# Reshaping an antibody against a Marfavirus NifU domain protein

The target is the NIF system FeS cluster assembly NifU N-terminal domain-containing protein from Marfavirus.

Target sequence: MKTVEIQRHIIAHVQVEVSNGYTQDLMIEVRGSTIFFRSRGKCTECNTMAAKAHAGKAINAAVALIPEMCDYERNEIGRLVLGLI

Starting antibody Fv, numbered sequentially along each chain: VH: EVQLVESGGGLVQPGGSLRLSCATSGYTFTSYVIHWMRQAPGKGLEWVAGIVPKFRLTSHNQRFMDRFTISVDKSTSTAYMQMNSLRAEDTAVYYCARLDVPYDNFAVKRFDVWGQGTLVTVSS VL: DIQMTQSPSSLSASVGDRVTITCRASQDIDDELNWYQQKPGKAPKLLIYYADRLQSGVPSRFSGSGSGTDYTLTISSLQPEDFATYYCQQVEATPWTFGQGTKVEIK

Structure prediction before any mutation:
């Protein structure tokens, strides 16, 4: 067994705007090539290894948790988060 | 004019600490990603870590993870890198650079603006 | 990690020469490759991104080509101000890695 504490990362807590004018909490964590999204007790993940559709995978993973997320927030997740991986 | 200016480098003994600053101006700080690279004297470039200021979300080269951390201050449009437990092999010029991921093609990642660098020297 | 190997490590050329620098990735990087120029004591300057796209303000004598694992930077007619070290960088997967550099000397 190997104990590995080789990654330090900050889990981002973001308030995303949803269609009814309220906000929803979204947690974003990047570990290597994998992005984890958490909201309302659920978790999805996107592994972006060597794929031209990296942004689409990240957006789909986030939308699965918060389908009511507005278009601007969806695009910022894909664009900025993928600039880390 | 878009500018990134590093500061905080200097001479430090092994085991010491330094905090580097990357002051940005001329663009919307939360619309881009900031990364740190380094270059040892006479050597090539090495990616260290990055941060999305909008989300304060970070990614880093695993070889430095336990010793280097990055953060931002959105109110001053400044990124920081805290370096701890410094070793002689950490001697390098440290650059911050802005990463652009264009709205119309998220597969494009380009480091379009770099600071001039700040020298960190670790010697006994 | 994706290793980037540049060739040659250094070269000498005359003003007006066509210069070709190659960069080989240890695995397919899907055109996610940038080229930089660096002069002594200065920060790197972006020349080419996404394998073959010219950065704004960079002279048209610079061009990029290639795909998969093999990429090339070409300077069609070397000028005195092109005396520098050139680096490739893959941005397909973290850790984002650079080639070791190619020093271009004029003579």

All structures and effects here are model predictions, untested by experiment.

## CDR-H2 and its neighbors

The first mutant is heavy-chain S31Y/G50L/F55W. S31 hydrogen-bonds through its backbone to target R79, G50 grazes target L84, and F55 rests on target V14, I77 and L80. These substitutions may render the binder far less potent than the starting design, which remains the current lead. No reliable pose emerges. All three add bulk, so crowding is plausible.

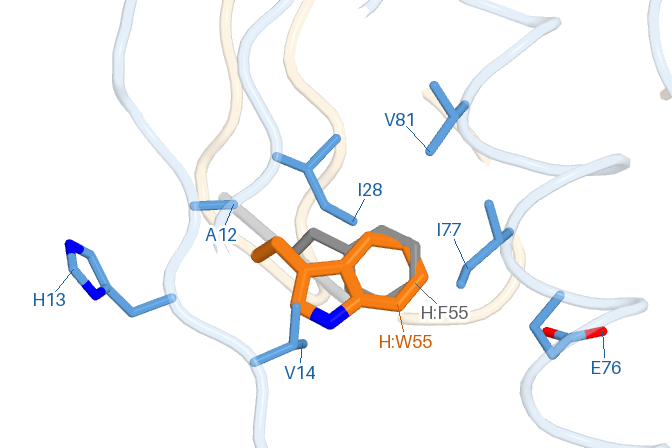
Heavy-chain F55W overlaid on the earlier pose near target V14 and I77, with the old side chain gray, the new one orange and target residues blue. Throughout, dashed lines are the polar contacts of just the one model drawn; some don't hold up in repeat predictions, and the text doesn't count them.

Next come heavy-chain L57V/Y103G and light-chain E92S. L57 covers target I10, A12, I28, V30 and L84, Y103 hydrogen-bonds to target R79, and E92 brushes target I85. Per the model, the combination probably lowers affinity. The pose is uncertain, but shorter side chains may leave gaps.

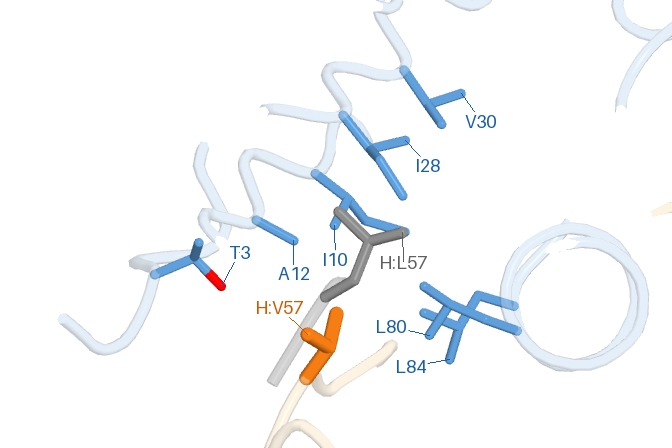
Heavy-chain L57V beside target I10, A12, I28 and L84.

Heavy-chain S31G/L57R/F106Y revisits two of those sites and alters F106, which lies against target A55, N75, G78 and R79. Predicted binding is much weaker than in the current lead, with no dependable pose. Arginine would put a charge into a greasy patch, though its effect is not isolated.

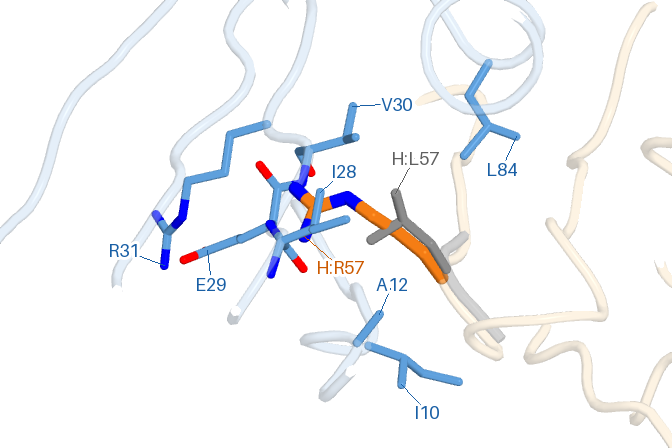
Heavy-chain L57R overlaid on the earlier pose, near target I10, I28 and V30.

## Aromatic rings and hydrophobic packing

Heavy-chain F55Y/F106W replaces two phenylalanines, one on target V14, I77 and L80, the other on the target surface around A55 and R79. This mutant is predicted to perform better and becomes the current lead. Y55 hydrogen-bonds to target E73 and the I77 backbone, while W106 extends to target G56 and L82. The added hydroxyl and broader ring could each contribute.

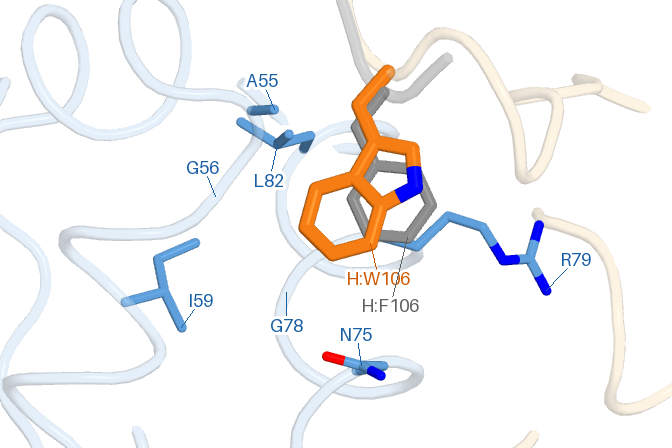
Heavy-chain F106W among target A55, G56, R79 and L82.

In heavy-chain V52I/L57M/D100T, the outgoing V52 touches target L80 and L84, L57 now touches target A12, I28 and L84, and D100 has no stable partner. Set against the current lead, its modelled binding is far superior, so all three substitutions carry forward. I52 and M57 both reach target V81, suggesting a better-filled hydrophobic patch. T100 makes no steady contact yet. Elsewhere, heavy-chain W106 gains target I59, and light-chain T94 forms a backbone hydrogen bond with target I85.

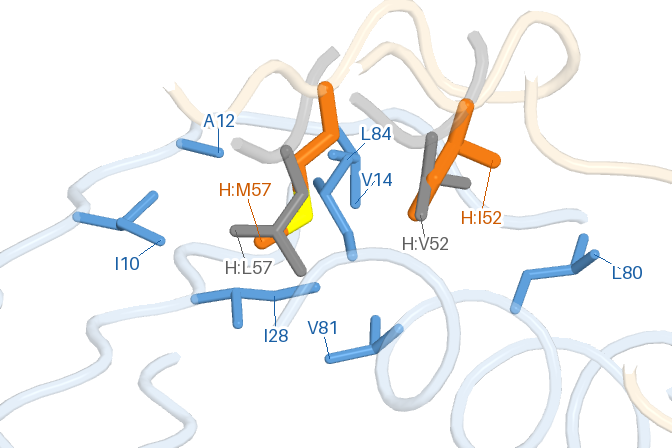
Heavy-chain V52I/L57M with target I28, L80, V81 and L84.

Heavy-chain L99V/R110Y comes with light-chain A93P. L99 sits on target G83, R110 has no lasting contact, and A93 skims target R8 and I85. With these substitutions the binder is expected to bind better, and this becomes the current lead. The new residues hardly touch the target, and neighbors both gain and lose contacts, leaving the improvement unexplained. Proline might stiffen its loop.

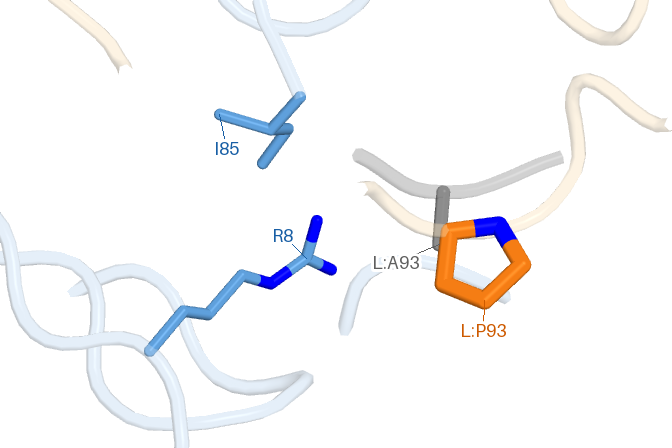
Light-chain A93P near target R8 and I85.

## Around target R79 and L80

Heavy-chain I52R is paired with light-chain T94R. I52 nestles against target L80, V81 and L84, while T94 hydrogen-bonds to target R8 and the I85 backbone. The pair may make the binder much less potent than the current lead. The model cannot place it reliably, perhaps because one arginine faces hydrophobic residues and the other the like-charged R8.

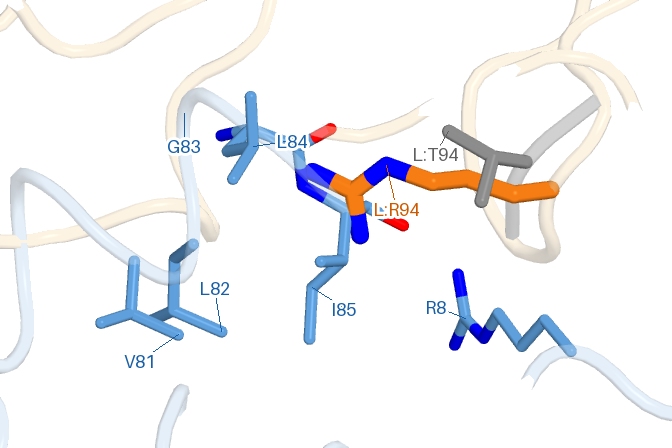
Light-chain T94R overlaid on the earlier pose, near target R8 and I85.

Heavy-chain I52L/P102E changes the same isoleucine and a proline that grazes target R79. The model suggests this lowers affinity. L52 keeps target L80 and V81 but loses L84, E102 finds no partner, and heavy-chain T100 and V101 lose hydrogen bonds to R79. Branching may matter at 52, or removing proline may loosen CDR-H3.

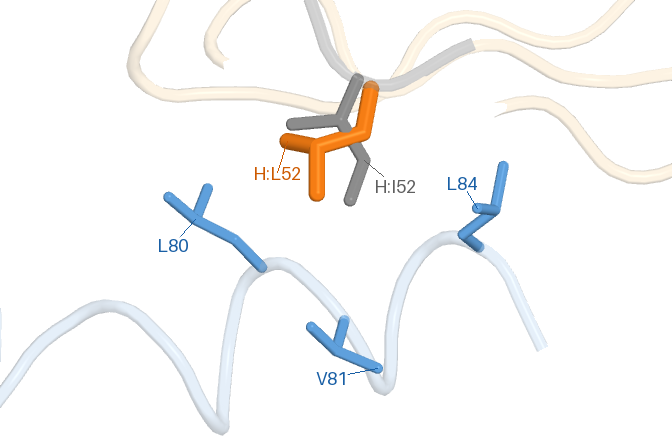
Heavy-chain I52L against target L80, V81 and L84.

Heavy-chain S31R/Y103W joins light-chain E92G. In the current lead, S31 skims target L80, Y103 hydrogen-bonds to target E76 and R79, and E92 forms a salt bridge with target K52. The computed interaction is weaker. R31 gains a salt bridge to E76 but sits near the positive R79, W103 rests on target N75 instead, and the K52 bridge disappears. The polar losses seem to outweigh the gain.

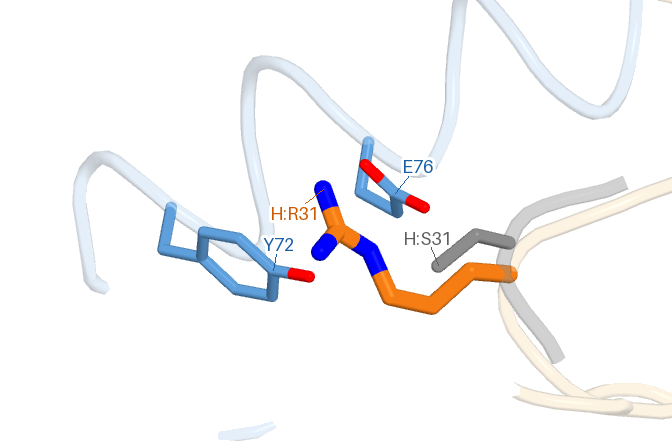
Heavy-chain S31R near target Y72 and E76.

Heavy-chain G50I/I52R/Y103D replaces the glycine beside target L84, the isoleucine on target L80, V81 and L84, and the tyrosine on target E76 and R79. It is predicted to perform far worse than the current lead and has no trustworthy pose. Bulk at 50 and charge at 52 are again suspects.

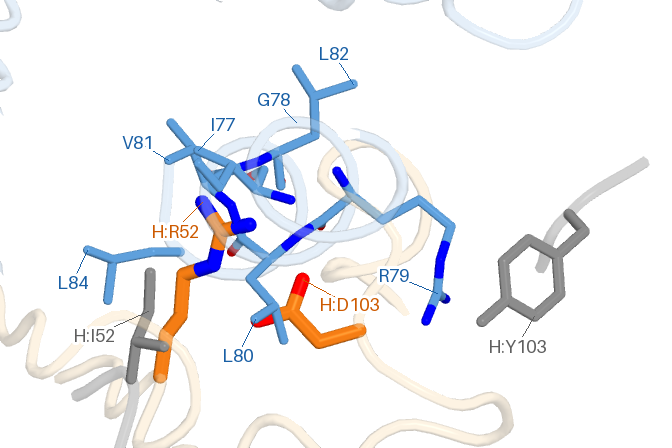
Heavy-chain I52R/Y103D overlaid on the earlier pose, near target R79, L80 and L84.

## The target's strands and last helix

In heavy-chain H35L/M57Y/S59A, the original H35 hydrogen-bonds to the target G83 backbone, M57 covers target I10, A12 and I28, and all three touch target L84. Predicted binding is far inferior to the current lead's, and the pose is unresolved. Leucine cannot make histidine's hydrogen bond, and a rigid ring may fit poorly at 57.

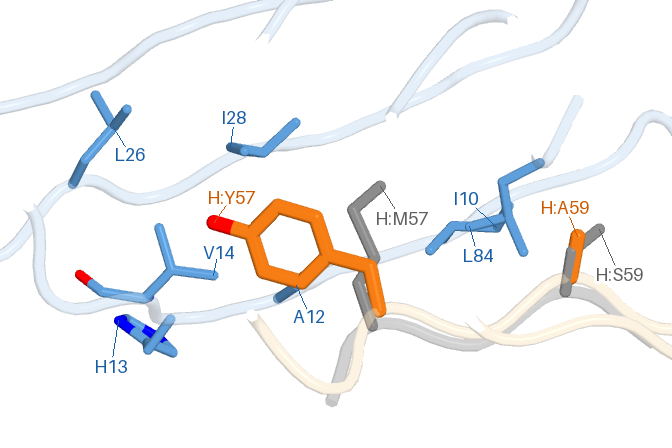
Heavy-chain M57Y/S59A overlaid on the earlier pose, near target I10, I28 and L84.

Heavy-chain I52V/Y55R/T58I alters I52 on the target's last helix, Y55 on target V14, I77, L80 and E73, and T58, which brushes target I10 and L84. This mutant is expected to bind much worse, and no convincing pose appears. Earlier designs dock with valine at 52, so losing the ring at 55 seems the likelier cause.

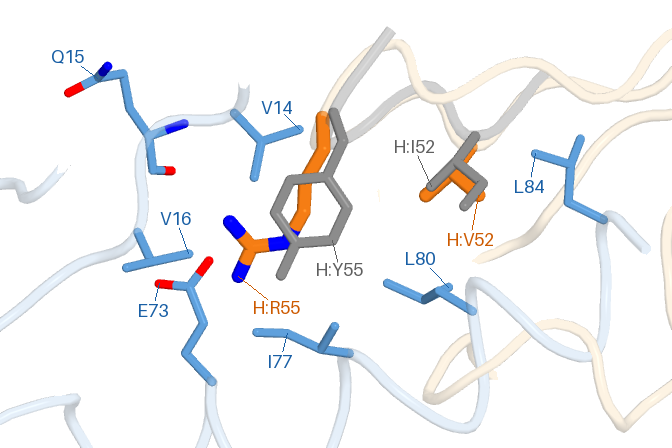
Heavy-chain I52V/Y55R overlaid on the earlier pose, near target V14, E73 and L80.

Heavy-chain T30A/Y32V/V33Y changes two residues that graze target L80, plus V33, which presses on target L80, G83 and L84. These substitutions may leave the binder far less potent than the current lead. Without a firm pose the cause is unclear, though tyrosine may not fit so close to the helix.

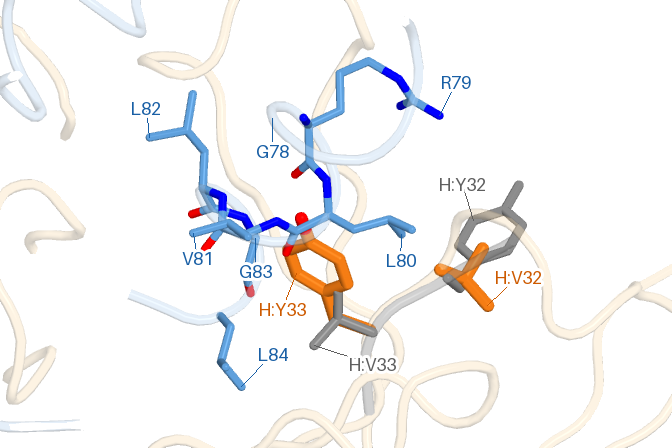
Heavy-chain Y32V/V33Y overlaid on the earlier pose, near target L80, G83 and L84.

## The target's C terminus and K52

Heavy-chain H35L/Y55F and light-chain T94I replace hydrogen-bond partners of target G83, E73, and R8 and I85, respectively. Per the model, affinity probably drops sharply. L35 loses steady contact, F55 loses the E73 bond, and I94 holds R8 but releases I85. Hydrophobic side chains apparently cannot replace this set of polar anchors.

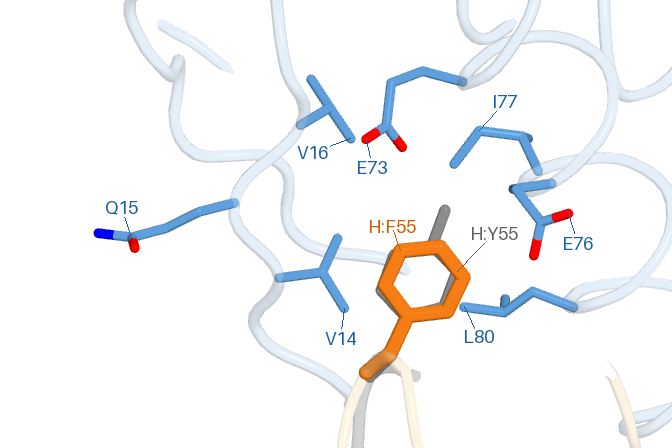
Heavy-chain Y55F among target V14, E73, E76 and L80.

Heavy-chain S59D/V99Y comes with light-chain E92T. S59 touches target L84, V99 skims target G83, and E92 pairs with target K52. Modelled binding is much weaker than in the current lead. D59 gains a salt bridge to target R8 and Y99 packs against G83, but the K52 bridge goes, as does heavy-chain T100's bond to target R79. Placing a charge beside L84 may also be costly.

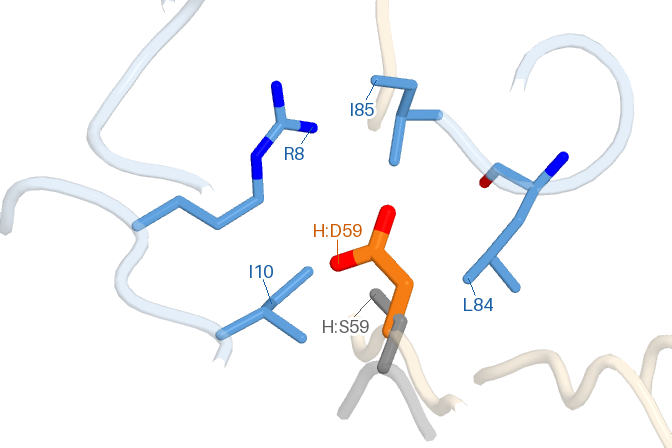
Heavy-chain S59D near target R8, I10 and L84.

Heavy-chain I52T/W106Y is combined with light-chain W96I. I52 contacts target L80, V81 and L84, W106 spans target K52, A55, G56, I59, G78, R79 and L82, and W96 covers target L84 and I85. The mutant is predicted to perform far worse. T52 keeps only L80, Y106 keeps K52, A55 and L82, and I96 disengages. Lost hydrophobic coverage is the likely reason.

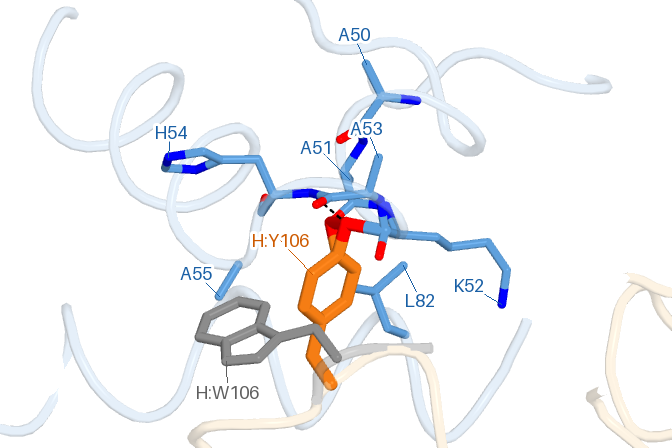
Heavy-chain W106Y near target K52, A55 and L82.

Heavy-chain H35M/A107W replaces the histidine bonded to target G83 and an alanine against target K52. Its computed binding is far inferior to the current lead's. M35 still touches target L84 but loses the hydrogen bond, W107 lies on target A55, and the pose shifts. Either the missing bond or the added bulk could be responsible.

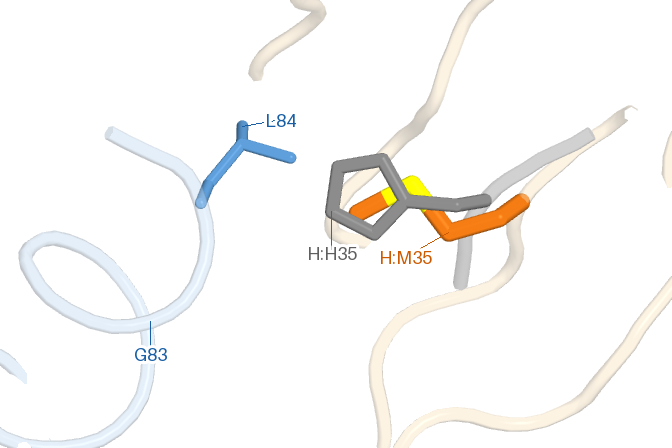
Heavy-chain H35M beside target G83 and L84.

## What this target wants

The best design overall carries heavy-chain V52I/F55Y/L57M/L99V/D100T/F106W/R110Y and light-chain A93P. It is predicted to bind far better than the start, with a confidently modelled interface.

Final sequence: VH: EVQLVESGGGLVQPGGSLRLSCATSGYTFTSYVIHWMRQAPGKGLEWVAGIIPKYRMTSHNQRFMDRFTISVDKSTSTAYMQMNSLRAEDTAVYYCARVTVPYDNWAVKYFDVWGQGTLVTVSS VL: DIQMTQSPSSLSASVGDRVTITCRASQDIDDELNWYQQKPGKAPKLLIYYADRLQSGVPSRFSGSGSGTDYTLTISSLQPEDFATYYCQQVEPTPWTFGQGTKVEIK

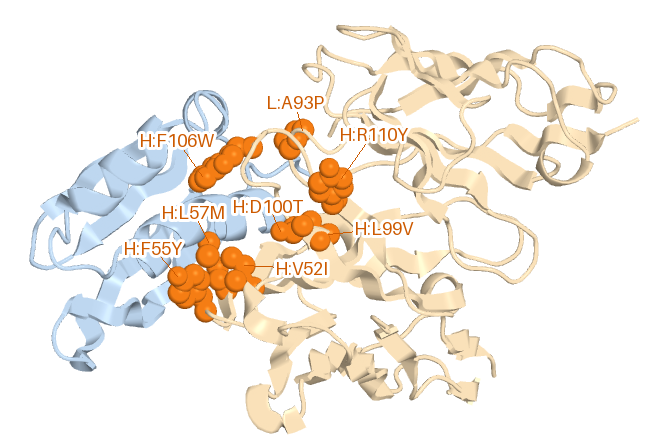
The final complex, with the target pale blue, the binder pale orange and side chains that differ from the start as orange spheres.

Because substitutions came in groups, preferences at single positions are inferences. The predictions favor snug hydrophobic cover over target L80, V81, L84 and the nearby strands: heavy-chain V33, I52 and flexible M57, plus light-chain W96. They also favor a broad tryptophan at heavy-chain 106 and a tyrosine at heavy-chain 55, which both packs and hydrogen-bonds to target E73.

Around that core, the favored design keeps its polar partners. Heavy-chain H35 meets the target G83 backbone, heavy-chain T100, V101 and Y103 hold target R79, and heavy-chain K54 pairs with target E73. Light-chain T94 engages target R8 and I85, while light-chain E32 and E92 pair with target K52.

The predictions argue against charge at heavy-chain 52 or 57, bulk at heavy-chain 33 or 50, smaller replacements for the interface tryptophans, and giving up established polar contacts for a new salt bridge elsewhere.